Engineer: The target is Peptidase M15A from Burkholderiales, with this sequence: MPESPPPDIQLAPHFRLSELVISPSGERAGLRNEPQATQVRNLRRTAQWLETLRGALGCPITVLSGYRSPAVNKLVGGSNQSAHLRGLAADFIAPAFGSPRAVCERVLSLGLSFDKLMFDQLIYEGSWVHVGLAEVGAPMRNQVLTAVFAKGVPTQYRAGLV

The starting binder is: DLETMKKIIKDAKERFGISDDLYNKAISAAEKKADKPPVDMLAAVLKVKKEDPGPQTKNILKFLHEKSLKNFFPGHN

The predicted pose of the binder on its target:
């Protein structure tokens, strides 16, 4: 029998470290996706942001991607400037609440009305939502974008939910 | 692009043994929304019950997400 896996860290009441780190494509390719202490601290902030949203939505959030090592980020075609490299971003869905667009609208409603969910970047990516946080001590941009698919070119972004 | 999306969904079915029901819904969604960004068609595959999905379902969803990023969102954040 293989050895038991390393202990999983509880980052927030409903979010474990493994949920923000596991990469099936990375595992198949033999790539390690292990955050360092700095990224784990950032992932705790990201998980706490997700926990606040989960409470407001009243239903579970499924994380699709959190921390990406440089190798995993390259494997999935990500920008070398991605906040996922720093543990400051998550891609997620909440299907019991509604579509990714509806989730984005809810985040905006909460942020504008109550300052509860401040973000550096919120991106509507069609089938999921991307949230990015600023580094500790840096101001949040409150940037809202929509990712635009275009075959054969780098991803483009339009301002707002379009 | 529809064909790329179908290949991704088929790969997931073969690799993780996803149910025929989920597979058929995902294929139907892909065909129905052919004029939308292909990633939007994964919404039907990524839809889950109100209850939290189990570890295997989460891994399938992460795999589909990673393939969608690679194939449709080069240079993404």
């Amino acid at each position: 029998m293989p050895e038991s896996p390393p202990p999983d860290i509880q980052l927030a009441p409903h979010f474990r470290l493994s949920e923000l780190v596991i990469s099936p494509s990375g595992e198949r390719a033999g790539l390690r996706n292990e955050p360092q202490a700095t990224q784990v601290r950032n992932l705790r902030r990201t998980a706490q942001w997700l926990e606040t949203l989960r409470g407001a939505l009243g239903c579970p959030i499924t994380v699709l991607s959190g921390y990406r090592s440089p190798a995993v980020n390259k494997l999935v075609g990500g920008s070398n400037q991605s906040a996922h490299l720093r543990g400051l971003a998550a891609d997620f869905i909440a299907p019991a609440f509604g579509s990714p667009r509806a989730v984005c609208e809810r985040v905006l409603s909460l942020g504008l009305s109550f300052d509860k969910l401040m973000f550096d970047q919120l991106i509507y990516e069609g089938s999921w939502v991307h949230v990015g946080l600023a580094e500790v001590g840096a101001p949040m941009r409150n940037q809202v974008l929509t990712a635009v698919f275009a075959k054969g070119v780098p991803t483009q972004y339009r301002a707002g939910l379009v | 692009d529809l064909e790329t999306m179908k290949k991704i969904i088929k790969d997931a079915k073969e690799r993780f043994g996803i149910s025929d029901d989920l597979y058929n819904k995902a294929i139907s969604a892909a065909e129905k929304k052919a004029d939308k960004p292909p990633v939007d068609m994964l919404a039907a595959v990524l839809k889950v019950k109100k209850e939290d999905p189990g570890p295997q379902t989460k891994n399938i969803l992460k795999f589909l997400h990673e393939k969608s990023l690679k194939n449709f969102f080069p240079g993404h954040n």

Every structure and outcome here is a computed prediction, not a laboratory measurement.

How does the binder fare with Arg15Lys/Glu66Ile?

Analyst: It ranks far worse than the start, which remains the reference. The binder's Arg15, in helix 1, lies against the target's like-charged Arg28. Glu66, in helix 4, hydrogen bonds to the target's Ser23 and Ser25 and rests against its Val76. Isoleucine cannot make those side-chain bonds, a plausible cause, but the variant has no reliable placement and the two substitutions cannot be separated.

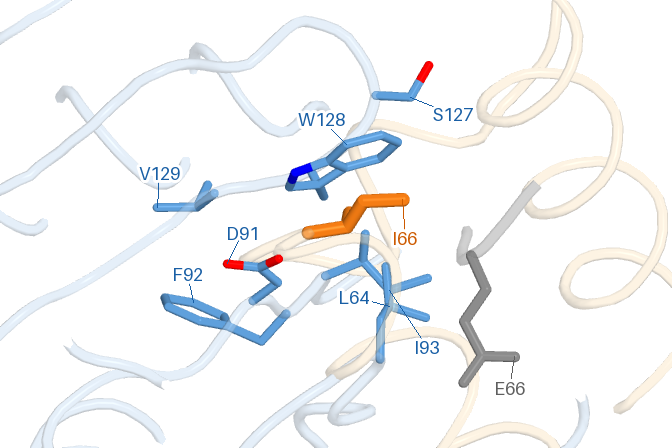
Glu66Ile is overlaid on the reference pose, with the old side chain gray, the new one orange and target residues, including Leu64, Asp91 and Trp128, blue. Dashes in these pictures mark polar contacts in a single prediction; the text goes by what most predictions agree on, which may be fewer bonds.

Engineer: What about Asp40Pro/Leu46Ala, both in helix 3?

Analyst: That pair is expected to hurt badly. Asp40 only grazes the target's Gly126 and Ser127, and Leu46 its Ile93 and Pro95, yet the variant has no dependable pose. Such light contacts explain little. Proline can disrupt a helix and alanine removes hydrophobic bulk, so the damage may lie in the binder's own fold.

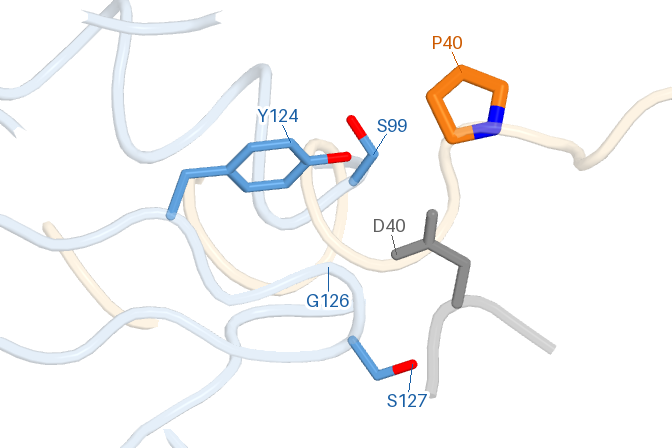
Asp40Pro is overlaid on the reference pose near the target's Tyr124, Gly126 and Ser127.

Engineer: And Asp52Glu, in the loop after that helix?

Analyst: It ranks about the same and is not kept. Either side chain lies against the target's Pro60 and near its negatively charged Glu19, so the extra length leaves that mismatch in place. Elsewhere, the binder's Asp1 gains a salt bridge to the target's Lys151, while the binder's Lys50 loses contact with the target's Ala96.

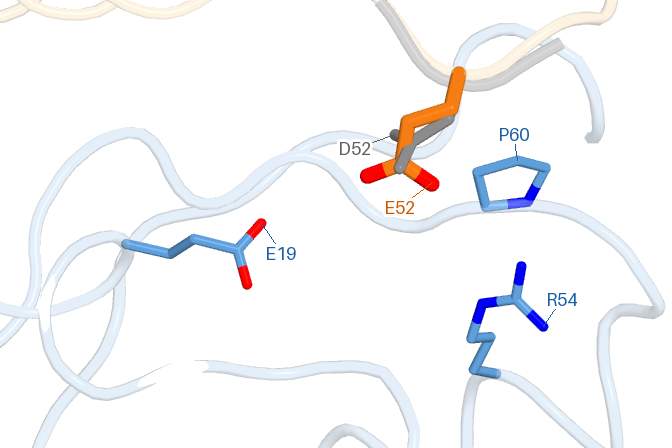
Asp52Glu is shown with the target's Glu19, Arg54 and Pro60.

Engineer: What does Pro74Ile do in the binder's tail?

Analyst: It brings a large predicted loss. Pro74 hydrogen bonds through its backbone to the target's Thr155, and with isoleucine the binder cannot be placed with confidence. Proline's ring restricts the backbone, so it may hold the tail in the shape those bonds need.

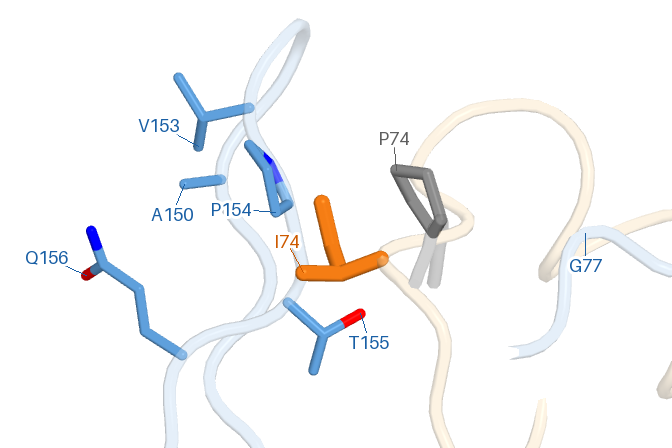
Pro74Ile is laid onto the reference pose beside the target's Gly77, Pro154 and Thr155.

Engineer: How does Ser68Trp/His76Asp compare?

Analyst: It ranks far worse, with no trustworthy pose. Ser68, in helix 4, sits against the target's Trp128, where a second tryptophan may not fit. His76, in the tail, hydrogen bonds to the target's backbone at Val76, Gly78 and Ser79, and a charged aspartate side chain cannot donate hydrogen bonds as histidine can. Either substitution could be responsible.

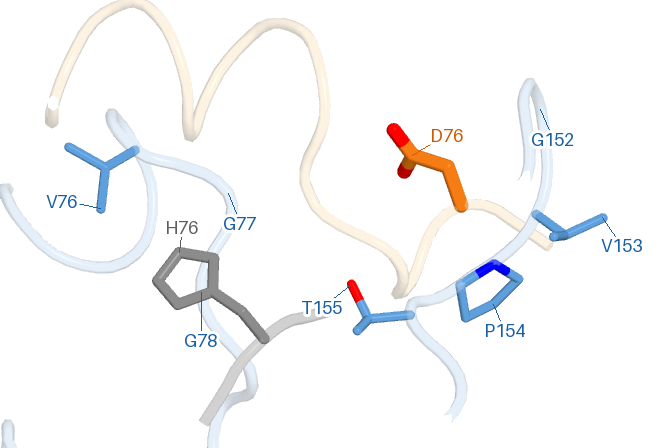
His76Asp is overlaid on the reference pose with the target's Val76, Gly77 and Gly78.

Engineer: What happens with Lys49Ile/Asn77Gln?

Analyst: The predicted gain is large, and this variant becomes the reference. At the binder's tip, Gln77 keeps asparagine's packing and backbone hydrogen bond with the target's Tyr157 and, being one carbon longer, also reaches its Ile123. In helix 3, Lys49 brushes the target's Ala96, whereas Ile49 has no persistent target contact.

Elsewhere, the binder's Leu42 now meets the target's Trp128, and its Arg15 leaves the target's Arg28 for a salt bridge with Glu27, though its Lys50 loses the target's Ala96. Glutamine's reach may help, or isoleucine may settle helix 3, but this trial isolates neither.

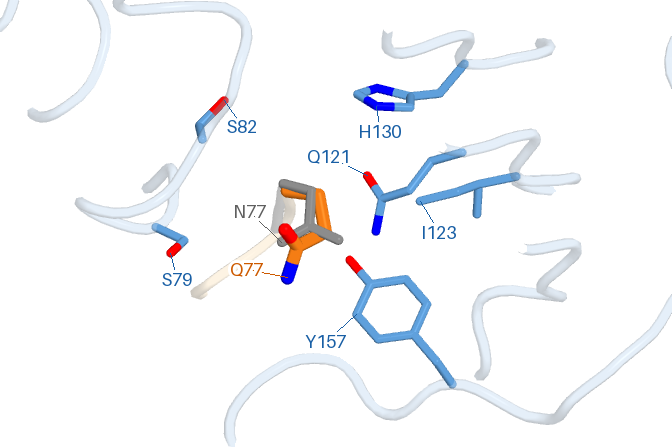
Asn77Gln is shown among the target's Gln121, Ile123, His130 and Tyr157.

Engineer: On that background, what about Asp11Glu/Pro74Lys?

Analyst: It is expected to hurt greatly. Asp11, in helix 1, has only a faint contact with the target's Arg28, and glutamate preserves its charge. Lysine removes the proline ring where the tail bonds to the target's Thr155. The new pose is uncertain, but the result for Pro74Ile alone makes losing proline the likelier cause.

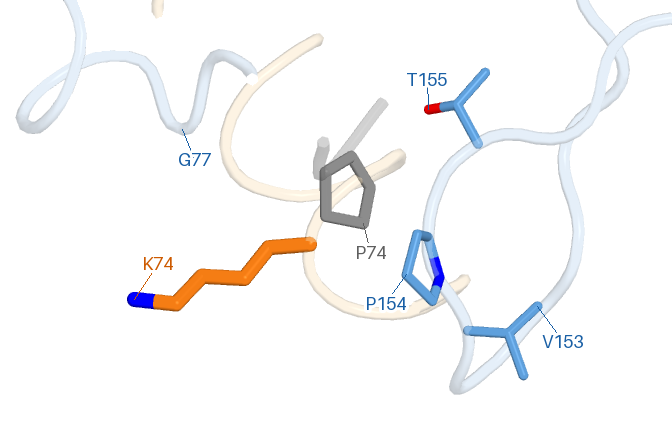
Pro74Lys is laid onto the reference pose near the target's Val153, Pro154 and Thr155.

Engineer: Where does Lys67Ala/Phe73Asp rank?

Analyst: Far worse than the reference. In the tail, Phe73 lies against the target's Trp128 and makes a backbone hydrogen bond to its Thr155. Asp73 touches the target's Phe149 and still bonds to Thr155, but leaves Trp128 and brings a negative charge close to its Glu125. In helix 4, Ala67 gives up only a glancing contact with the target's Ser25.

The binder also loses the Arg15 salt bridge and the bond from its His76 to the target's Val76. Trading aromatic packing for charge repulsion is probably the main cost, though the substitutions come together.

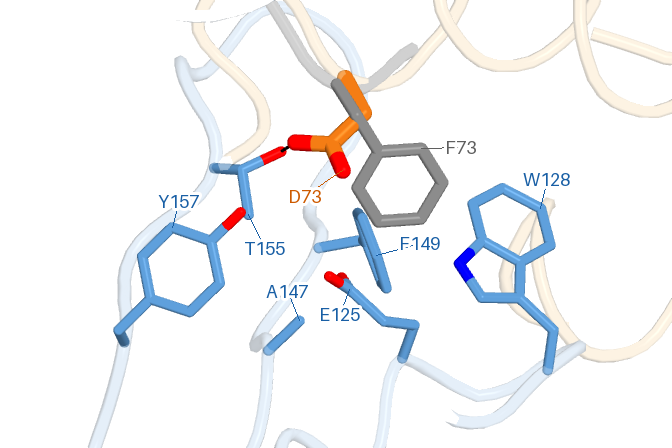
Phe73Asp is shown with the target's Glu125, Trp128, Phe149 and Thr155.

Engineer: What is the outcome for Leu61Ser/Gly75Ser?

Analyst: A large predicted loss, with no settled placement. Gly75, in the tail, pairs backbone to backbone with the target's Gly77, which may require a conformation or a close fit that suits glycine. Leu61, in helix 4, only skims the target's Leu64 and Ile93, but could support the binder's core in a way that small, polar serine cannot.

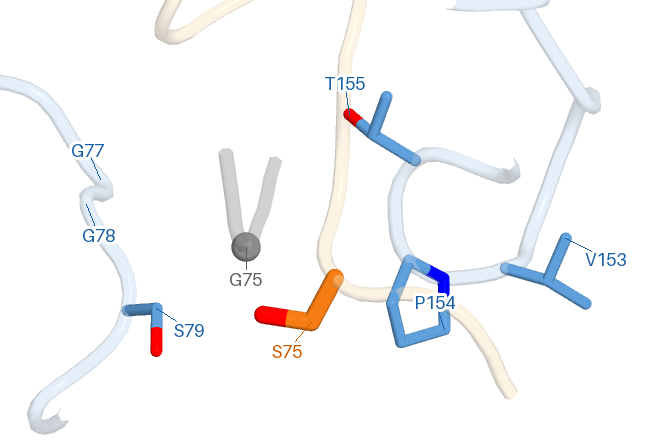
Gly75Ser is overlaid on the reference pose beside the target's Gly77, Gly78 and Ser79.

Engineer: And Leu46Gln by itself?

Analyst: It ranks far worse. This helix 3 leucine hardly reaches the target's Ser127, so its contacts do not explain why the pose becomes unreliable. It may instead be needed for hydrophobic packing within the binder, which would fit both this result and the earlier pair containing Leu46Ala.

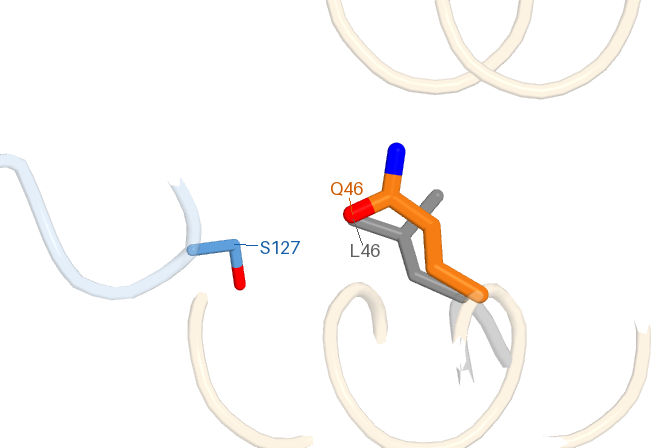
Leu46Gln is laid onto the reference pose next to the target's Ser127.

Engineer: How does Lys62Glu/Glu66Tyr do in helix 4?

Analyst: It is expected to hurt severely. Lys62 hydrogen bonds to the target's backbone at Glu19, Ile22 and Val63 while lying along its Pro24 and Leu64. Backbone carbonyls suit lysine's amino group, and glutamate cannot donate to them. Tyrosine, meanwhile, puts a bulky ring where Glu66 bonds to the target's Ser23 and Ser25. No clear pose emerges, and both sets of bonds may be disrupted.

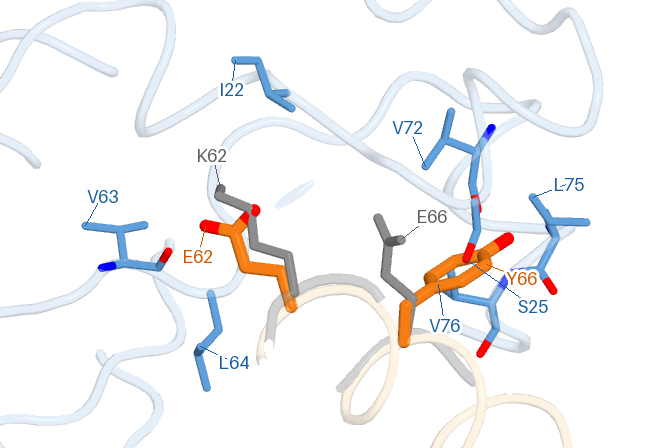
Lys62Glu/Glu66Tyr is overlaid on the reference pose with the target's Ile22, Ser25, Val63 and Val76.

Engineer: What comes of Asn59Val/Pro74Ser?

Analyst: The predicted loss is large. Asn59, in helix 4, makes only marginal contact with the target's Ile22 and Pro24, while Pro74 bonds to its Thr155. The variant cannot be reliably positioned. Hydrophobic, charged and small polar replacements for Pro74 all accompany losses, suggesting that the ring itself matters, although only isoleucine appears alone.

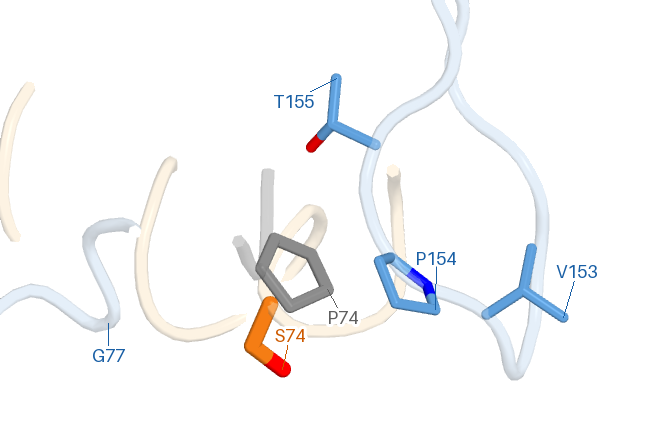
Pro74Ser is laid onto the reference pose by the target's Gly77, Pro154 and Thr155.

Engineer: What about Leu61Trp/Glu66His?

Analyst: This helix 4 pair ranks far worse and leaves the pose in doubt. Tryptophan may crowd the space where Leu61 lightly meets the target's Leu64 and Ile93. Histidine lacks the carboxylate that Glu66 offers the target's Ser23 and Ser25. Each replacement of Glu66 accompanies a loss, but always alongside another substitution, so its importance remains an inference.

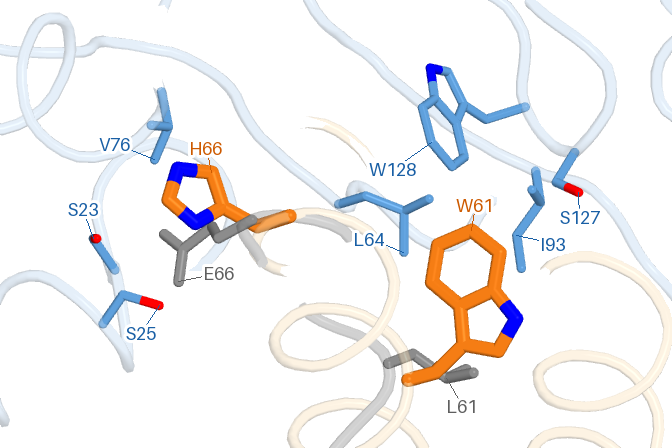
Leu61Trp/Glu66His is overlaid on the reference pose among the target's Ser23, Ser25, Leu64 and Ile93.

Engineer: How does Phe73Tyr fare?

Analyst: The ranking is essentially unchanged, so phenylalanine stays. Tyrosine preserves the contact with the target's Trp128 and the backbone bond to its Thr155, and adds packing on its Ala147 and a hydrogen bond to the backbone of its Glu125. Set beside the aspartate variant, this suggests that the aromatic ring is what counts, with the hydroxyl merely tolerated.

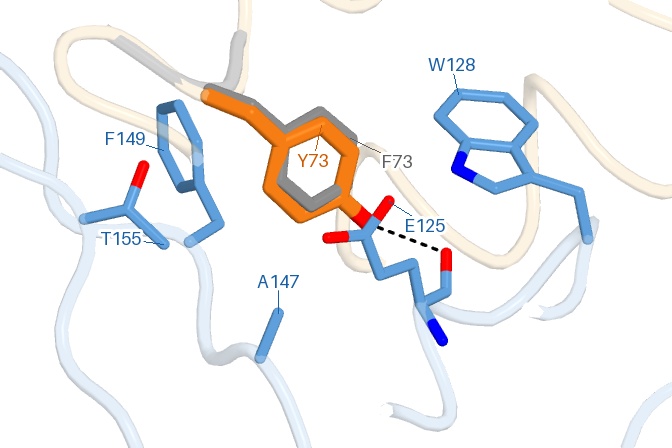
Phe73Tyr is shown with the target's Glu125, Trp128, Ala147 and Thr155.

Engineer: And Lys67Glu/Phe72Leu, both in helix 4?

Analyst: It is predicted to be neutral and is not carried forward. Where lysine just brushes the target's Ser25, Glu67 hydrogen bonds to it and forms a salt bridge with the target's Arg28. Leu72 gives up phenylalanine's slight contact with the target's Phe149. The binder's Asp11 also gains a bridge to Arg28, but its Arg15 loses the one to the target's Glu27, and its Lys62 loses the bond to the target's Ile22. These changes may cancel.

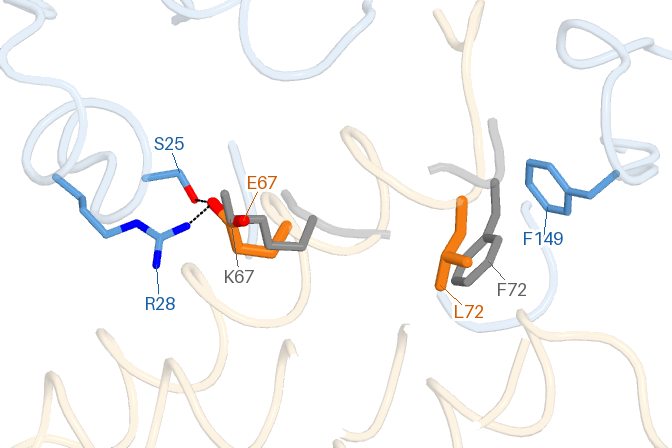
Lys67Glu/Phe72Leu is shown beside the target's Ser25, Arg28 and Phe149.

Engineer: What does Lys50Ser do in helix 3?

Analyst: It is expected to help, and it becomes the reference. Serine rests against the target's Pro95 just as lysine does. Along the same helix, Val39 gains contacts with the target's Gly126 and Ser127, while Pro38 loses the target's Phe149. The binder's Arg15 also returns to the target's Arg28. A smaller side chain may let the helix seat differently, but the local contact alone does not explain the gain.

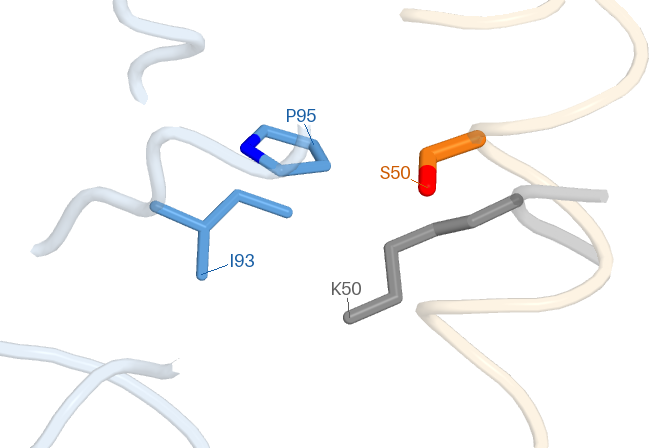
Lys50Ser is shown with the target's Ile93 and Pro95.

Engineer: Which design ranks best overall?

Analyst: The one carrying Lys49Ile/Lys50Ser/Asn77Gln. It ranks far better than the start, and its interface is predicted with confidence. Its sequence is: DLETMKKIIKDAKERFGISDDLYNKAISAAEKKADKPPVDMLAAVLKVISEDPGPQTKNILKFLHEKSLKNFFPGHQ

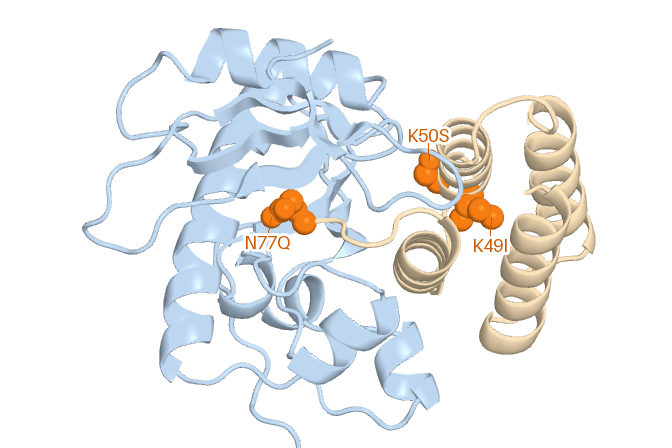
The whole final complex is shown with the target pale blue, the binder pale orange and the side chains that differ from the start as orange spheres.

Engineer: So what does this target want from a binder?

Analyst: The predictions favor an interface carried by helix 4 and the tail. On the helix, they favor a long hydrogen bond donor, Lys62, for the target's backbone, and a carboxylate, Glu66, for its Ser23 and Ser25. The binder's His65 bonds to the target's Asp91, and its Leu69 lies against the target's Val76 and Trp128, though no trial varies either position.

In the tail, they favor phenylalanine or tyrosine at 73 against the target's Trp128, followed by Pro74, Gly75 and His76, whose backbones pair with the target's. Gln77 reaches the target's Ile123 and is favored together with Ile49. Helix 3 does best with a small serine at 50 and a hydrophobic leucine at 46, even though that leucine scarcely meets the target.

The clearest things to avoid are replacing Pro74 and making Leu46 polar. Paired substitutions also argue, less directly, against negative charge at 62, 73 or 76, against replacing Leu61, Glu66 or Gly75, and against proline at 40 or tryptophan at 68. Added hydrogen bonds or salt bridges, as at 67 and 73, do not necessarily improve predicted binding.